Biochemist: The target is a prolyl 4-hydroxylase alpha subunit Fe(2+) 2OG dioxygenase domain-containing protein from Roseomonas, possibly just one domain of it.

Its sequence is: MPPKGTPFEKRPAPRALVDDLARAIVEGQAAKVPETDTEAFLHGADSTRPASFLVPVGPALKERAKAFARETFLSLGHENLSEATCYGVREYMCGCQLDMHFDRKETHHVGMVLCVDSAGAEWPLIIEDAQRELHAVQLAPGEALFFQSASLLHGRPWALSRGSVCNLFVHFRCR

The starting minibinder is: MIDILDLNFDGLTREEAKARYKRQMKELFKLGGLVDEMADAGADPEIVARLKSILLALQLAVARRYRDHKEAKEAKQ

Structure prediction before any mutation:
Amino acid sequence: MPPKGTPFEKRPAPRALVDDLARAIVEGQAAKVPETDTEAFLHGADSTRPASFLVPVGPALKERAKAFARETFLSLGHENLSEATCYGVREYMCGCQLDMHFDRKETHHVGMVLCVDSAGAEWPLIIEDAQRELHAVQLAPGEALFFQSASLLHGRPWALSRGSVCNLFVHFRCR
Amino acid sequence: MIDILDLNFDGLTREEAKARYKRQMKELFKLGGLVDEMADAGADPEIVARLKSILLALQLAVARRYRDHKEAKEAKQ
């Protein structure tokens, strides 16, 4: 059988970026806004506790995260990157589940998932490769994952059992 | 019942296919909550893991059929 490649690349993010993002998460707690269901695959929300929050991150820090992601995708051979999308840090709460899905093909061809903070809960990202084999990826704080998020089925198909997980996402349109 | 979910998306409109995807995923999430309750009540961890694997397989099937339907509709436009 031909060897099967990993459908993602995992790399450490710059320590200064991670440290500054972690500080921004702490400072942004009073200003975070709930997210309920933006693409119909987020579960766990109830009337008193949203499944996730968007924690605001200043524009300069977003640009540093986009730059890191762009440089890394270019080094991985993704040369036609255009518009970047970065909304801030998503804080996922206990009970949250992200159904298996594909990202929007128009804006989210490739994506970086940067784990900024985790309360020690095991909550792997499940990614299906082109040969329909499943990969479970656990990210530690400071680790970033790079993959083709519009073409590969992915999600967190069971609920976060305890604590919270804070991720920053950067997606690119590819031309 | 051997056919737990209707995975035949043929003939659905875009709106019907999206609604089916949402409904089926919501039902699978509810079943996942029941499995979590079983685990909290002390069920055999191996049985819990097998049930979670089955739920994942069903999510994959639903998501693949929804994607195939979307791609088929886009190819025809």

Structural biologist: All the structures are computed, and the changes in binding are estimates drawn from them, untested by experiment.

Biochemist: The first step is Q to W at position 59, in the binder's second helix. The glutamine hydrogen-bonds to the backbone of target M100 and P157. What happens?

Structural biologist: Predicted binding is far weaker, and no reliable bound arrangement emerges. Tryptophan may be too bulky for this spot. The starting design remains the parent sequence.

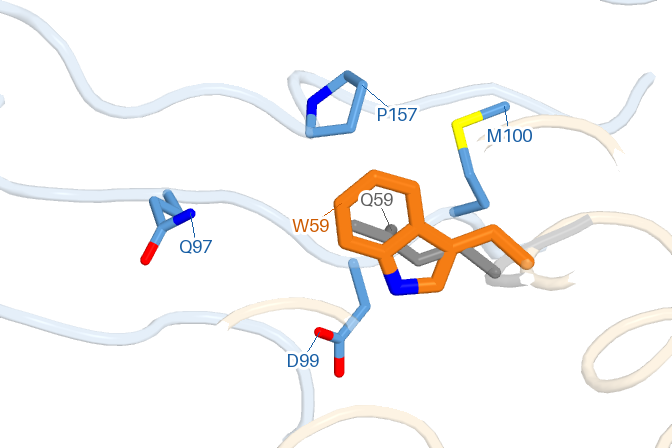
Q to W at position 59 near target D99, M100 and P157, with the old side chain gray, the new one orange and target residues blue. Each close-up shows one of several predicted models, with close polar atoms joined by dashes; the text goes by what most predictions agree on, which may be fewer bonds.

Biochemist: What about F to R at position 29, in the first helix? The ring rests against target H43, G44 and Q97.

Structural biologist: Predicted binding is about the same, so the edit is left out. Arginine hydrogen-bonds to target H43 and forms a salt bridge with D99, but binder Q59 loses hold of target P157. Gains and losses may cancel.

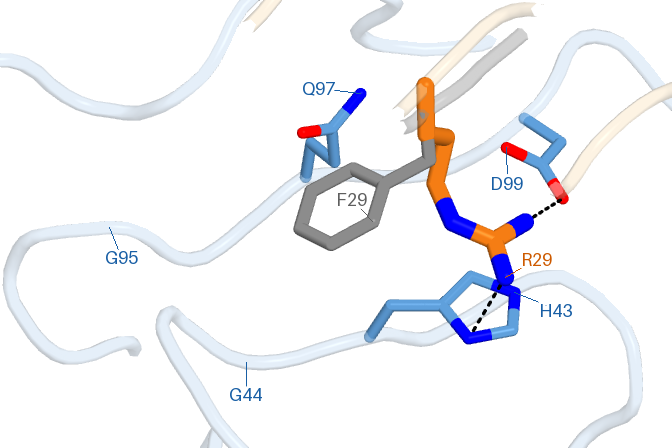
F to R at position 29, with target H43, Q97 and D99.

Biochemist: Next come L to I at position 56 and R to K at position 64. The leucine sits among target M100, L134, P157 and W158. The arginine pairs with target E128, close to the like-charged R132.

Structural biologist: The pair weakens predicted binding and is dropped. Lysine keeps both the salt bridge and the unfavorable neighbor, while isoleucine reaches only P157. Binder Y21 also loses its hydrogen bond to the target. Poorer filling of the hydrophobic patch is plausible, but neither edit is isolated.

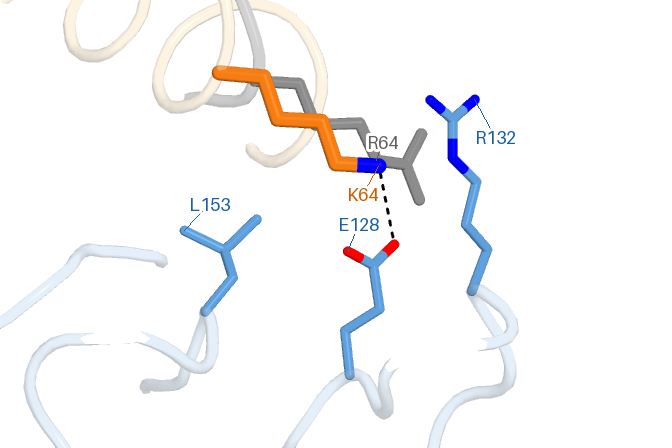
R to K at position 64, with target E128, R132 and L153.

Biochemist: And Y to W at position 21 with Q to D at position 59? Both original residues hydrogen-bond to the backbone of target M100.

Structural biologist: Predicted binding is weaker, and the parent sequence stands. Tryptophan leans on target H101 without that bond. Aspartate still bonds to M100, but loses P157 and brings negative charge near target D99. Either edit could be responsible.

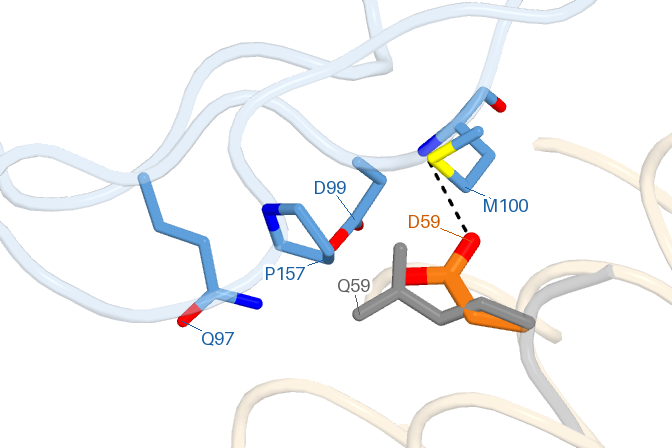
Q to D at position 59, with target D99, M100 and P157.

Biochemist: What does K to I at position 22 do? The lysine touches target A40.

Structural biologist: It makes no real difference to predicted binding and isn't kept. Isoleucine touches A40 too, so this contact seems not to need a charge.

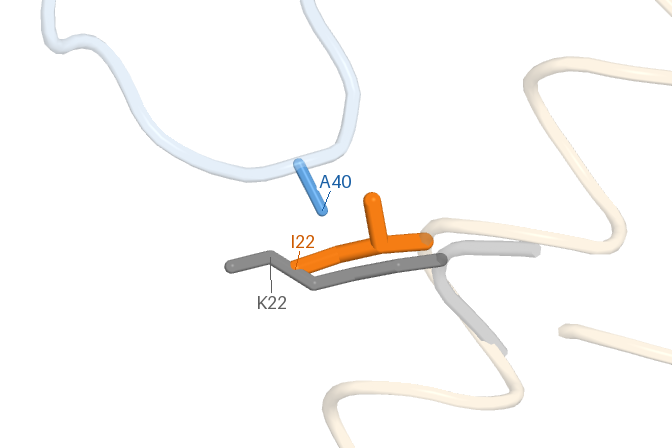
K to I at position 22, with target A40.

Biochemist: Now R to H at position 64, replacing the arginine that lies beside target E128 and R132.

Structural biologist: Predicted binding is stronger, and this becomes the parent sequence. Histidine hydrogen-bonds to E128 and nestles against R132 and L153. Being mostly neutral, it probably keeps a polar link while easing repulsion from R132. Binder K52 and R67 also gain backbone-involving hydrogen bonds, to target W158 and A150 respectively, although binder E74 now approaches the like-charged target E106.

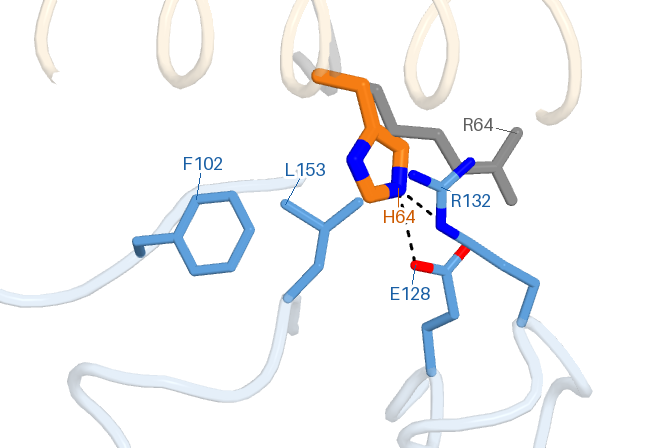
R to H at position 64, with target E128, R132 and L153.

Biochemist: Then L to F at position 56 and L to F at position 60. L56 occupies the patch by target P157 and W158, and L60 meets target M100, L134 and L153.

Structural biologist: Together they make predicted binding much weaker, so both leucines stay. F56 loses M100 and L134, while F60 extends to target E128. The hydrogen bonds from binder K52 and R67 disappear, suggesting that the rings shift the helix out of place.

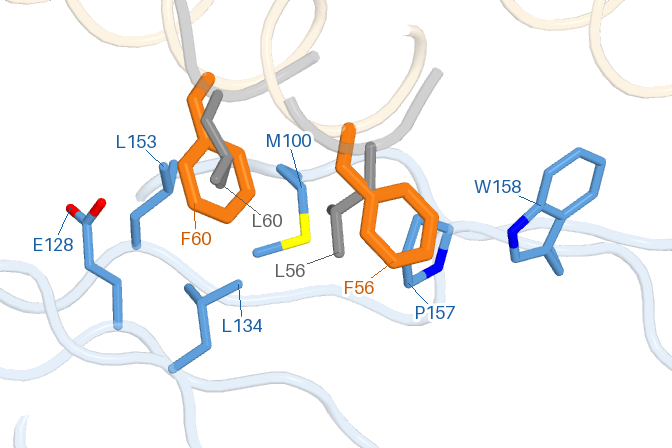
L to F at positions 56 and 60, with target M100, L134, L153 and W158.

Biochemist: Suppose L to F at position 56 comes with L to Q at position 60, replacing those same leucines?

Structural biologist: Predicted binding is again far weaker, and neither is kept. Glutamine hydrogen-bonds to target E128 but gives up M100 and L134, and F56 misses W158. Binder Y21 and K52 lose their hydrogen bonds. A polar group may be a poor substitute on this greasy surface, though the ring could share the blame.

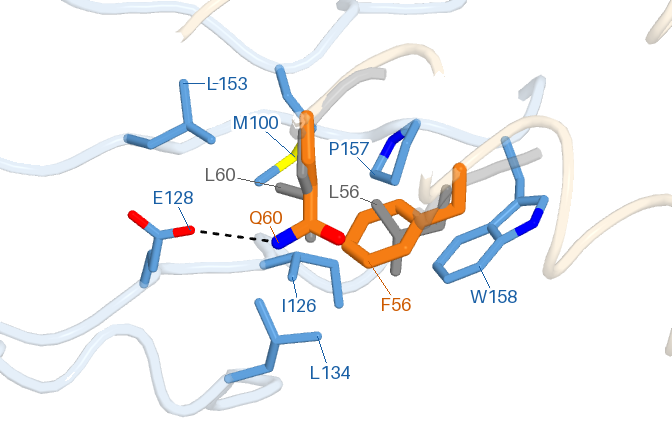
L to F at position 56 and L to Q at position 60, with target M100, E128, L134 and L153.

Biochemist: How about R to K at position 67? The arginine lies against target F102 and hydrogen-bonds to the backbone of A150.

Structural biologist: Predicted binding holds level, and arginine stays. Lysine retains the F102 contact without the hydrogen bond, so that bond appears dispensable.

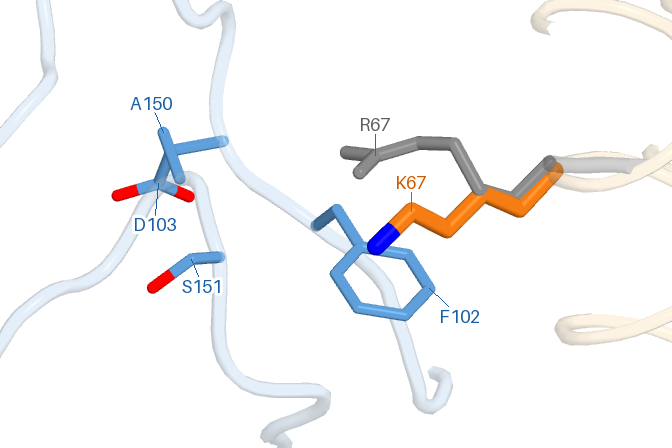
R to K at position 67, with target F102 and A150.

Biochemist: And L to F at position 56 by itself, where leucine touches target M100, L134, P157 and W158?

Structural biologist: Predicted binding is weaker, so it is set aside. The ring keeps those neighbors and adds target I126, but binder K52 loses its hydrogen bond and binder L60 leaves target L153. Extra bulk seems to disturb the surrounding fit. The loss is smaller than in either pairing, suggesting that F and Q at position 60 add harm of their own.

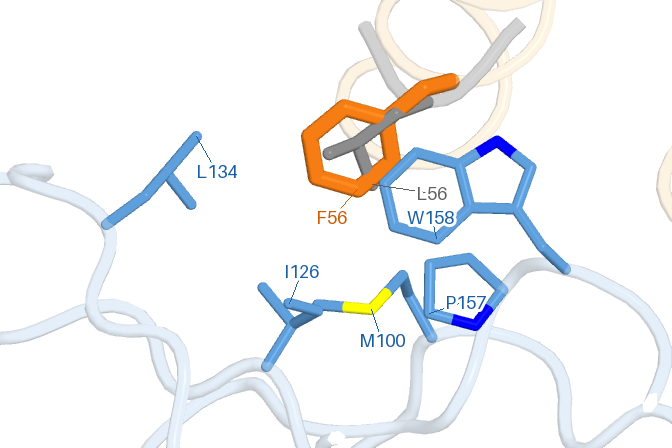
L to F at position 56, with target M100, I126, L134, P157 and W158.

Biochemist: Next are K to Y at position 52 and A to G at position 63. The lysine rests on target W158, with a backbone hydrogen bond, and the alanine touches target L153.

Structural biologist: Predicted binding falls sharply, with no trustworthy placement of the binder, and both are discarded. Glycine removes a methyl group and tends to destabilize helices, but the tyrosine could also be at fault.

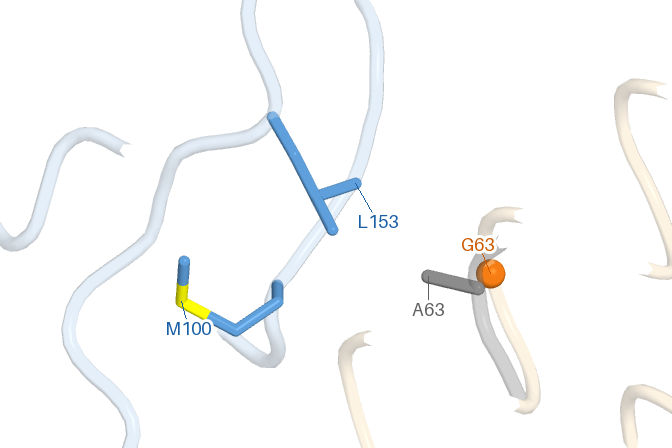
A to G at position 63, with target M100 and L153.

Biochemist: What if A to G at position 63 accompanies Q to M at position 59? That replaces the alanine by target L153 and the glutamine bonded to target M100 and P157.

Structural biologist: Much weaker binding is predicted, again without a dependable complex, so the parent sequence is unchanged. Glycine is common to both of these steps, which makes it a suspect without proving the case.

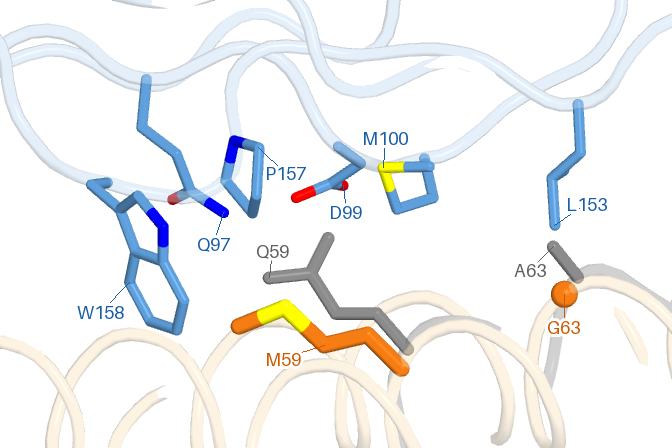
Q to M at position 59 and A to G at position 63, with target M100, L153 and P157.

Biochemist: Back in the first helix, what about K to N at position 26, which touches target H43?

Structural biologist: Predicted binding is essentially unchanged, and the edit isn't adopted. Asparagine also reaches H43, so length and charge seem to matter little here.

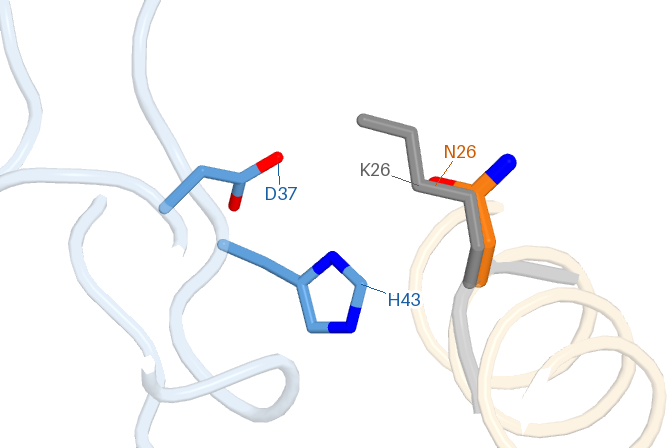
K to N at position 26, with target D37 and H43.

Biochemist: Now A to S at position 49 with L to V at position 60. The alanine has no consistent target contact, and the leucine meets target M100, L134 and L153.

Structural biologist: The result is stronger predicted binding, and both edits enter the parent sequence. Serine makes no lasting contact either. Valine keeps the leucine's partners, and binder L56 now reaches target I126, though binder H64 leaves L153. A smaller hydrophobic side chain may let the helix settle better, but serine's contribution can't be separated out.

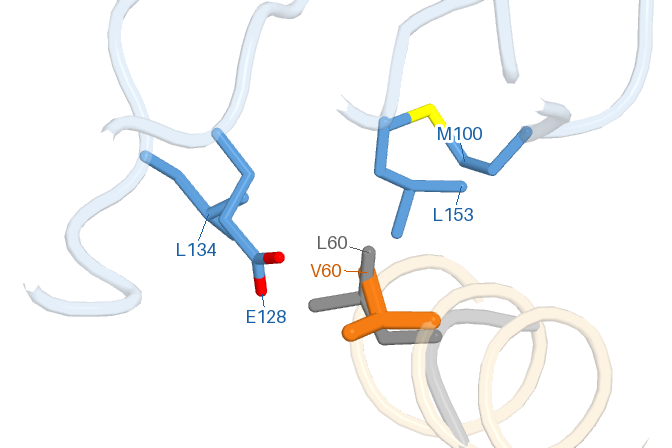
L to V at position 60, with target M100, L134 and L153.

Biochemist: And Q to M at position 59 alone, replacing the glutamine that hydrogen-bonds to target M100 and P157?

Structural biologist: Predicted binding is comparable, so glutamine stays. Methionine touches P157 without those bonds, and binder K52 and L56 lose some contacts. Meanwhile binder M25 and A63 gain target M100, and binder K22 bonds to the backbone of target T38, perhaps compensating. This casts more suspicion on glycine at position 63, although the parent sequence has changed since that pairing.

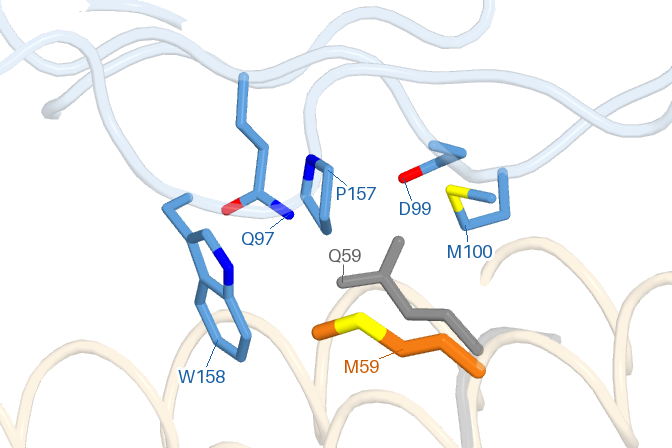
Q to M at position 59, with target M100, P157 and W158.

Biochemist: Which design is best overall?

Structural biologist: The one with A to S at position 49, L to V at position 60 and R to H at position 64. Its predicted binding is far stronger than the starting design's, and its interface is modeled with confidence.

Its sequence is: MIDILDLNFDGLTREEAKARYKRQMKELFKLGGLVDEMADAGADPEIVSRLKSILLALQVAVAHRYRDHKEAKEAKQ

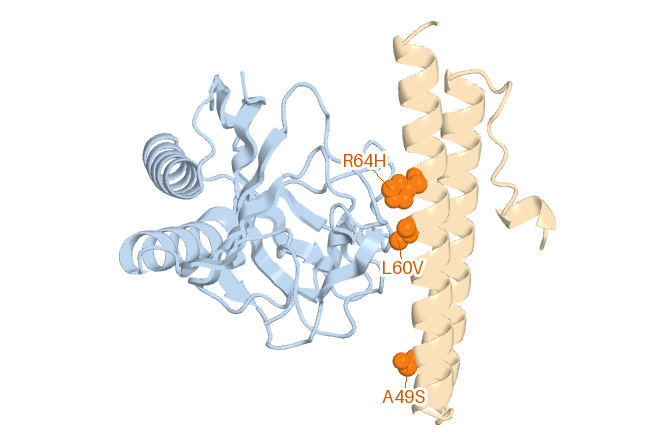
The final complex, with the target pale blue, the binder pale orange and the side chains that differ from the start as orange spheres.

Biochemist: So what does this target want from a binder?

Structural biologist: The predictions favor a second helix that fits closely against target M100, I126, L134, L153, P157 and W158. That means leucine at binder position 56, a compact hydrophobic residue at 60, where valine comes paired with S49, and alanine at 63. K52 rests on target W158 and R67 on target F102, with lysine also serving at 67.

At position 64 they favor histidine, which bonds to target E128 without a full positive charge beside R132. Position 59 accepts glutamine or methionine, both slender and uncharged. In the first helix, M25 and F29 add contacts, and positions 22, 26 and 29 tolerate the substitutions tried.

The predictions argue against tryptophan at 59 and phenylalanine at 56. On the less certain evidence of paired edits, they also discourage bulky or polar residues at 60, aspartate at 59 and glycine at 63.